Side-chain chemistry of a nanobody interface with the flagellar secretion chaperone FliS

A helical surface that mixes small and aliphatic side chains with charges of both signs poses a double problem: a binder must cover the nonpolar parts while accommodating acids and bases that lie close together. The bacterial chaperone FliS presents such a surface, approached here with a nanobody. All structures are models, and every shift in binding comes from prediction, not measurement.

Target sequence: MVNAYSDNYLKNQIDSATKEQLLIMFYDGAIRFIARAIKAITENNNEQKTYCINKASAIISELSATLDHKIGEDIAADLASLYDYMNRELIRANINNNSDSLAIVTKLLTDLRDTWTEAIQSQNKSAESRSLLSDKVDSFSVSL

Starting nanobody: EVQLVESGGGLVQAGGSLRLSCVASGITIKNDYMAWYRQPPGNERDWVATIYLDDPDYADSVKGRFTVSRDNAKNTLYLQMNSLEPEDTATYYCWDARSDIWGQGTLVTVSS

Numbering runs sequentially along each chain, with no antibody scheme. Each round mutates the best nanobody so far, called the reference, and is compared with it.

Round 1 introduces p.Ala97Ile in CDR3, and predicted binding is greatly reduced. The original alanine only grazes target Ala103 and Thr106, while the isoleucine variant has no reliable pose. The larger side chain may overfill the space beside the helix. The starting design remains the reference.

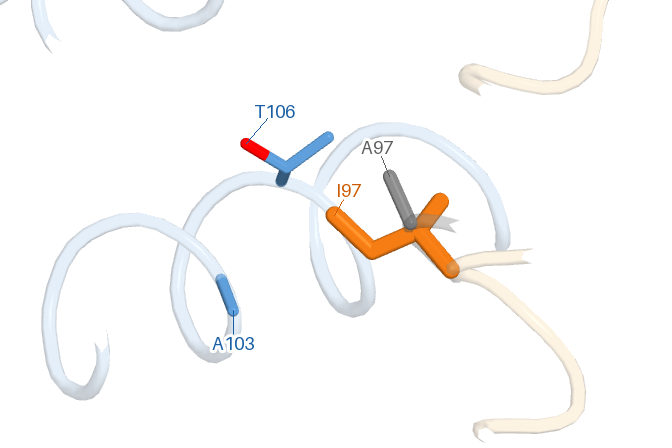
Mutation p.Ala97Ile near target Ala103 and Thr106, with the old side chain gray, the new one orange and target residues blue. Only one of the repeated predictions is pictured each time, with dashes for its possible hydrogen bonds; some don't hold up in repeat predictions, and the text doesn't count them.

Round 2 makes p.Asp32Asn in CDR1, which is expected to give a much weaker binder and is dropped. The aspartate lies in light contact with target Thr110, and the variant cannot be placed confidently. So slight a contact does not explain the cost of removing the charge.

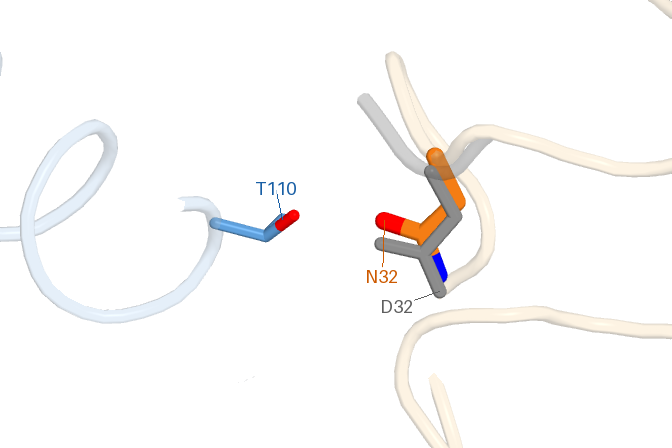
Mutation p.Asp32Asn beside target Thr110.

Round 3 combines p.Asp32Asn and p.Tyr33Leu in CDR1 with p.Tyr58Met in CDR2, and the modelled interaction gets much stronger. Nanobody residue 32 still just brushes target Thr110. Where the tyrosine at 33 rested on target Ile31 and Ala35, leucine rests on Ala35 and Thr106. Methionine at 58 grazes target Lys39, whereas the tyrosine had no persistent contact. Nanobody Trp47 also gains packing on target Thr42, although nanobody Asp60 and Lys63 approach like charges, target Glu43 and Lys39 respectively.

A compact aliphatic residue at 33 may let the helices sit more snugly, but no single mutation can be credited, and p.Asp32Asn alone was unfavorable. All three pass into the new reference.

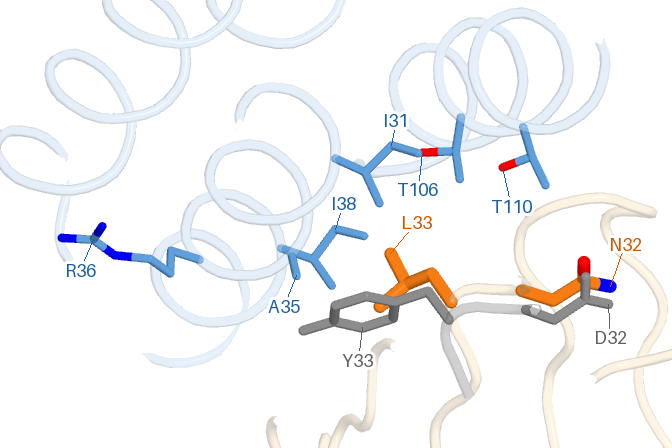
Mutations p.Tyr33Leu and p.Asp32Asn with target Ile31, Ala35, Thr106 and Thr110.

In round 4, p.Arg98Tyr in CDR3 sharply reduces predicted binding. The arginine lies against target Lys107, Thr110 and Asp111 and forms salt bridges with Asp111 and Asp114. Tyrosine offers bulk without positive charge, which probably explains why no dependable pose emerges. Arginine stays.

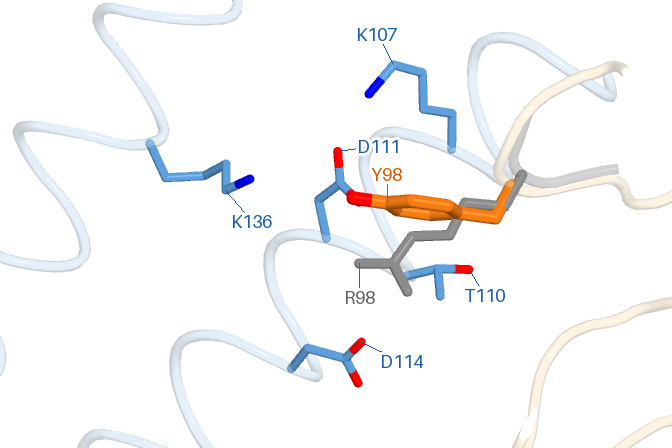
Mutation p.Arg98Tyr among target Lys107, Thr110, Asp111 and Asp114.

Round 5 tests p.Arg98Asp, and the modelled interaction gets far weaker, again without a trustworthy pose. Aspartate would forfeit the same salt bridges and bring a negative charge toward two target carboxylates. Both replacements point to a need for a cation here, and the reference is unchanged.

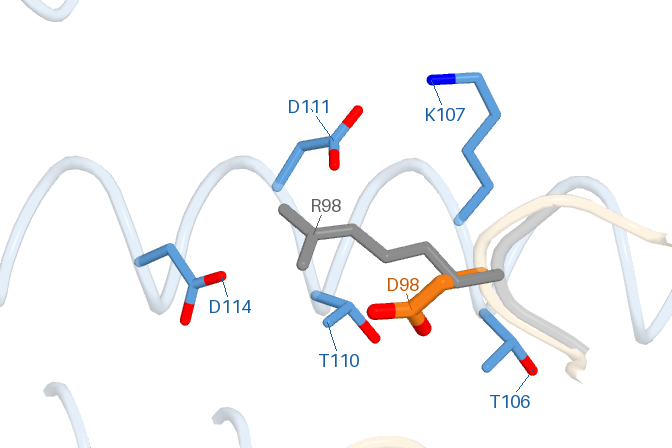
Mutation p.Arg98Asp with target Lys107, Asp111 and Asp114.

With p.Ala97Val in round 6, predicted binding is improved. In the current reference the alanine packs against target Thr106 alone, while valine reaches both Thr106 and Ala103. Valine seems to fill a shallow space that isoleucine, one carbon larger, may have exceeded, although that earlier test used the starting design. This variant becomes the reference.

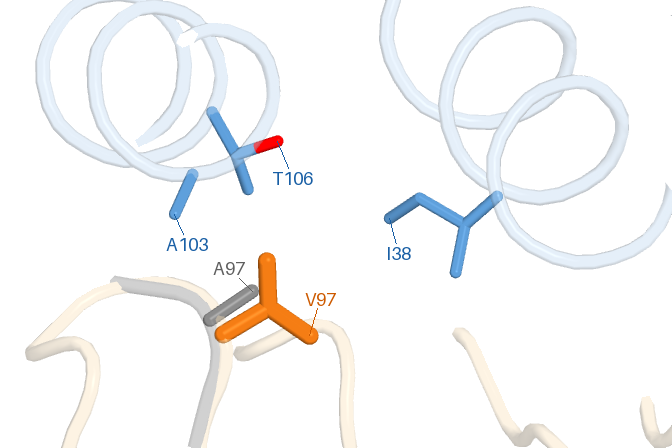
Mutation p.Ala97Val with target Ile38, Ala103 and Thr106.

Round 7 joins p.Tyr52Asp and p.Asp57Ser in CDR2 with p.Val97Ile, and the product is expected to be a far weaker binder. In the reference, nanobody Tyr52 hydrogen-bonds to target Asp28 and Arg113 and lies against Asp28, Ile31 and Arg32. Nanobody Asp57 pairs with target Lys39, and nanobody Val97 covers target Ala103 and Thr106. The variant has no credible pose. Losing the ring, losing the salt bridge and crowding position 97 could each contribute, and none of the mutations is kept.

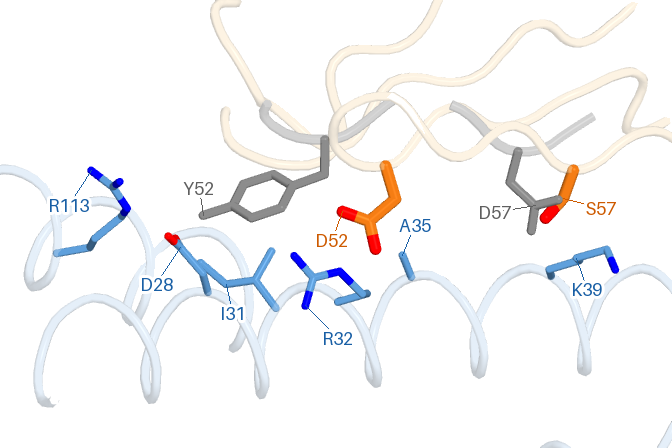
Mutations p.Tyr52Asp and p.Asp57Ser with target Asp28, Arg32, Lys39 and Arg113.

Round 8 brings together p.Leu53Lys and p.Asp57Ile in CDR2 and p.Asp100Glu in CDR3. Predicted binding falls steeply, and the set is discarded. Nanobody Leu53 skims target Asp28, Arg32 and Arg113, so lysine would sit near two arginines. Isoleucine at 57 cannot keep the salt bridge to target Lys39. Nanobody Asp100 rests on target Ala103 close to the target's own Asp100, and glutamate retains that like charge. With no reliable pose, these possible costs cannot be separated.

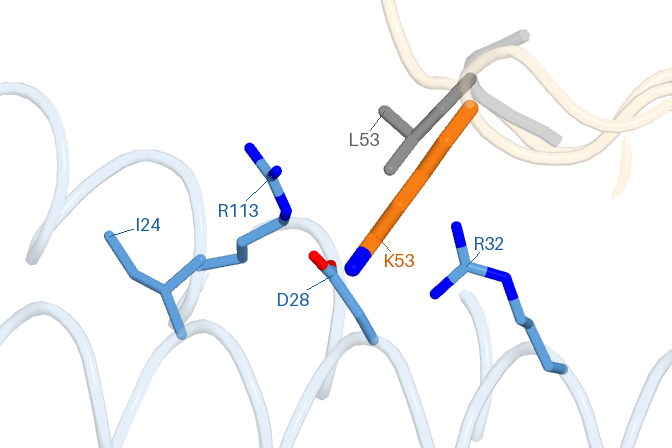
Mutation p.Leu53Lys near target Asp28, Arg32 and Arg113.

In round 9, p.Asn31Leu in CDR1 accompanies p.Leu53Ser and p.Val97Ile, and the modelled interaction gets much weaker. Nanobody Asn31, hydrogen-bonded to target Asp114 in the starting design, only grazes Thr110, Arg113 and Asp114 in the reference. Leucine would put a nonpolar group among those polar residues, while serine gives up the light contacts at 53. The variant lacks a dependable pose, like each earlier one with isoleucine at 97, but the cause is not isolated. The reference stands.

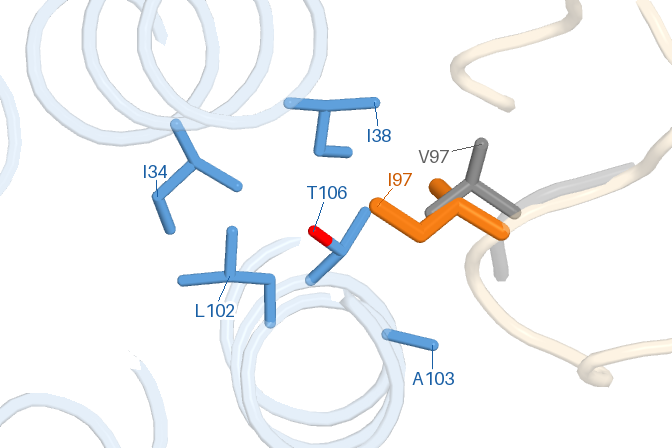
Mutation p.Val97Ile with target Ile38, Ala103 and Thr106.

Round 10 makes p.Tyr52Met alone, and predicted binding is greatly reduced, with no confident placement. Methionine can supply nonpolar surface, but it lacks the flat ring and the hydroxyl with which tyrosine engages target Asp28, Ile31, Arg32 and Arg113. Aspartate also lacked both, suggesting that the combination matters. Tyrosine is retained.

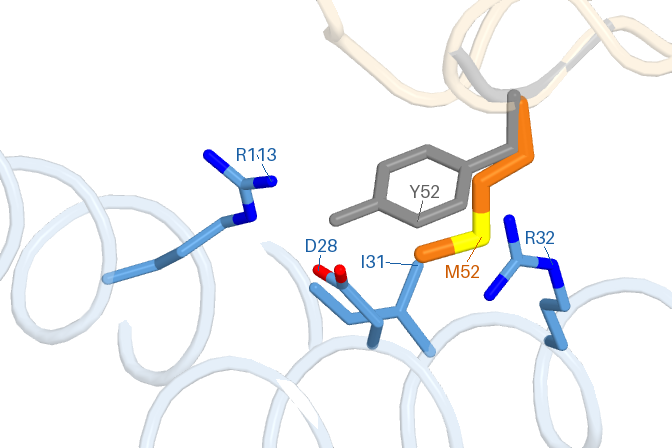
Mutation p.Tyr52Met with target Asp28, Ile31, Arg32 and Arg113.

The p.Asn31Asp variant of round 11 is expected to be a much weaker binder and is set aside. It yields no reliable pose. Aspartate has nearly the shape of asparagine, so charge is the likely difficulty: repulsion from target Asp114 may outweigh attraction to Arg113.

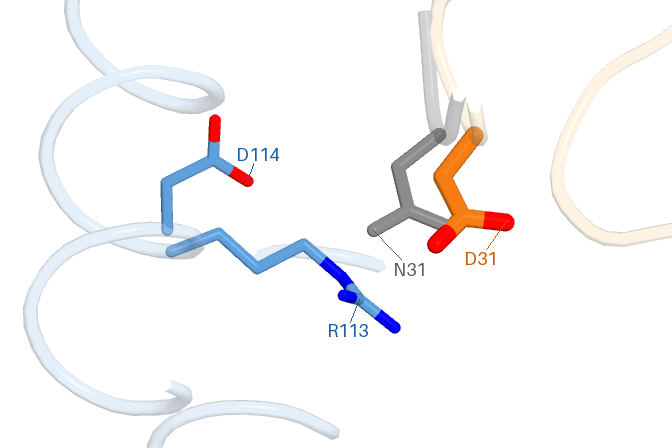
Mutation p.Asn31Asp beside target Arg113 and Asp114.

Round 12 introduces p.Trp95Met in CDR3, and the modelled interaction gets far weaker. Tryptophan packs against target Ile38, whereas methionine holds no lasting contact. Nanobody Leu33 loses the packing it has in the reference on target Ile31, and nanobody Asp57 loses its salt bridge to target Lys39. Nanobody Asp55 gains packing on target Arg32, and the backbone of nanobody Met58 hydrogen-bonds to target Lys39, evidently too little compensation. The broad indole appears to support neighboring contacts as well as its own, and it stays.

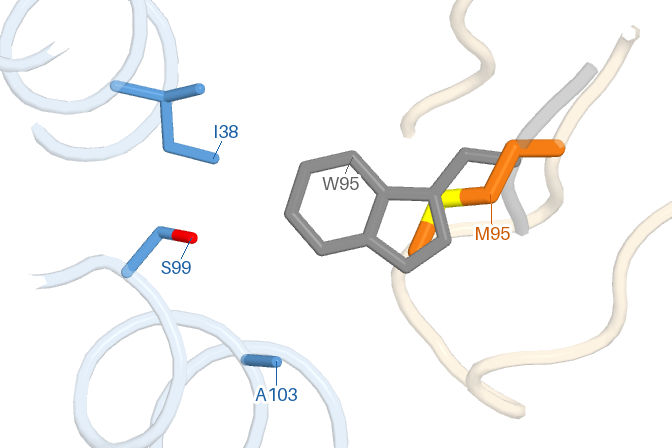
Mutation p.Trp95Met with target Ile38, Ser99 and Ala103.

With p.Thr50Val in CDR2, round 13 sees predicted binding drop heavily. The threonine only brushes target Ala35, and the valine variant cannot be positioned with confidence. The two residues are similar in shape, so the hydroxyl may matter, but the contacts do not show how. Threonine is kept.

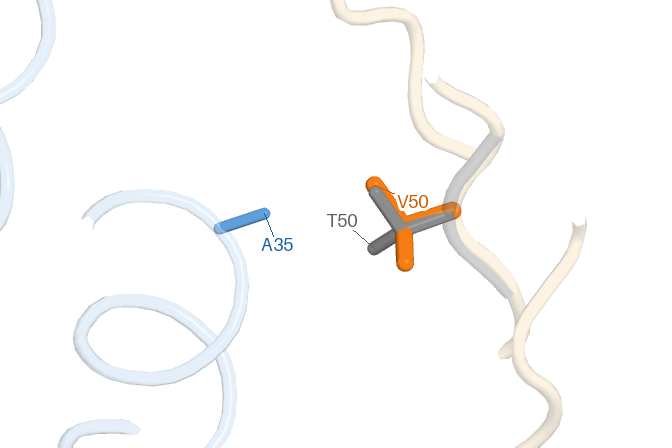
Mutation p.Thr50Val beside target Ala35.

Round 14 tries p.Leu33Met, which is expected to make a far weaker binder. Leucine spans target Ile31, Ala35 and Thr106, while the methionine variant has no dependable pose. Hydrophobicity alone seems insufficient, and the compact, branched shape may fit better than a flexible chain or the original ring. Leucine remains.

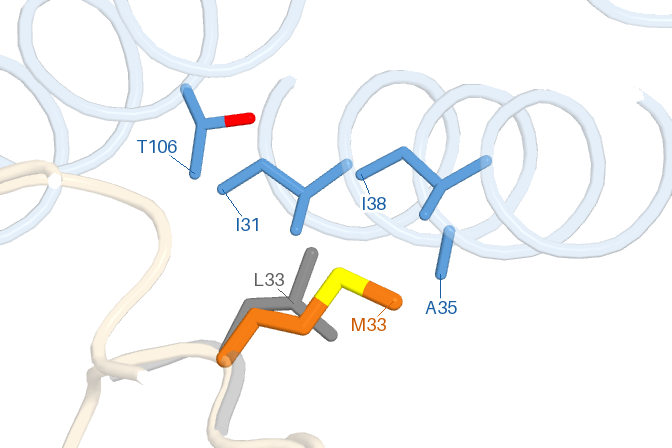
Mutation p.Leu33Met among target Ile31, Ala35 and Thr106.

In round 15, p.Leu53Arg greatly reduces predicted binding and is not adopted. In place of leucine's light contacts, arginine brings positive charge close to target Arg32 and Arg113, and nanobody Tyr52 loses its hydrogen bond to target Arg113. Repulsion is a plausible cause, consistent with the earlier lysine combination, though it cannot account for the one containing serine.

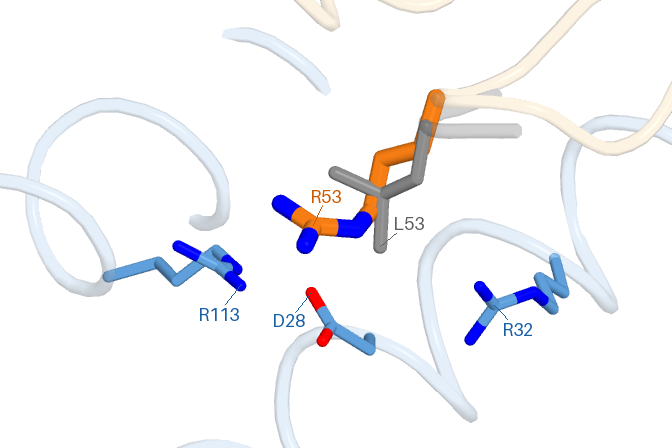
Mutation p.Leu53Arg with target Asp28, Arg32 and Arg113.

Round 16 makes p.Asn31Arg, and the modelled interaction gets much weaker, leaving the reference unchanged. Where asparagine made glancing contacts, arginine forms a salt bridge with target Asp114, but it also presses against the like-charged Arg113, and the pose shifts. Taken with the aspartate and leucine variants, this suggests that a small, neutral, polar residue best suits a position beside opposite charges.

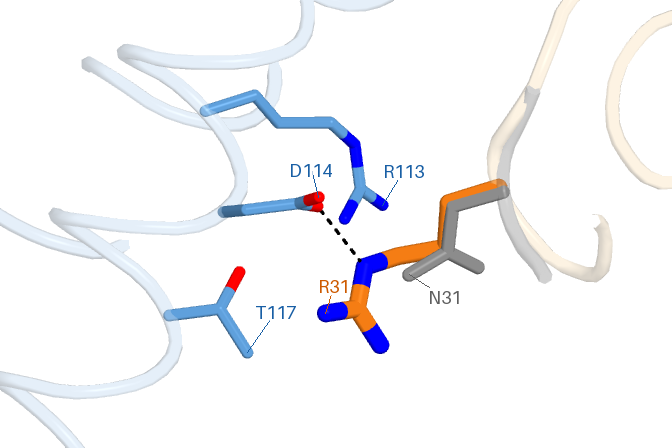
Mutation p.Asn31Arg with target Arg113, Asp114 and Thr117.

The best design overall comes from round 6 and carries p.Asp32Asn, p.Tyr33Leu, p.Tyr58Met and p.Ala97Val. It is expected to be a much stronger binder than the starting nanobody, and its interface is modelled with confidence.

Final nanobody: EVQLVESGGGLVQAGGSLRLSCVASGITIKNNLMAWYRQPPGNERDWVATIYLDDPDMADSVKGRFTVSRDNAKNTLYLQMNSLEPEDTATYYCWDVRSDIWGQGTLVTVSS

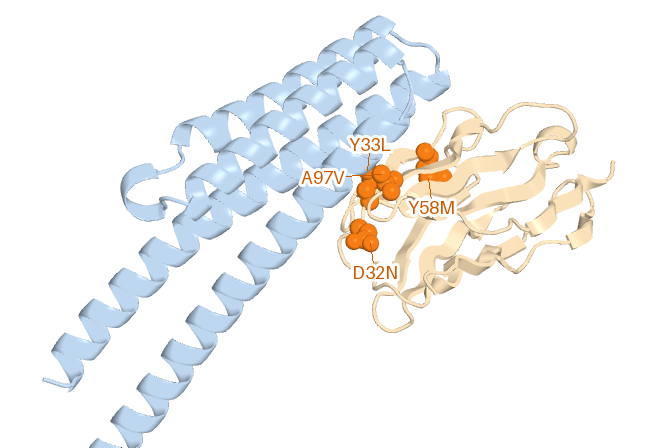
The whole final complex, with FliS pale blue, the nanobody pale orange and side chains that differ from the start as orange spheres.

The predictions favor closely fitted nonpolar side chains on the nanobody: leucine at 33 over target Ile31, Ala35 and Thr106, tryptophan at 95 on target Ile38, and valine at 97 against target Ala103 and Thr106. Around these, they favor tyrosine at 52 for target Asp28 and Arg113, and arginine at 98 for target Asp111 and Asp114. Further modelled contacts, never tested singly, join nanobody Asp55 and Asp57 to target Arg32 and Lys39, nanobody Tyr37 to target Thr42, and nanobody Trp47 to target Lys39 and Thr42.

The predictions disfavor methionine at nanobody positions 33, 52 and 95, isoleucine at 97, valine at 50, a cation at 53, either charge at 31 and loss of the cation at 98. On this surface, they favor a charge that meets opposite charges without also being pressed against its own kind.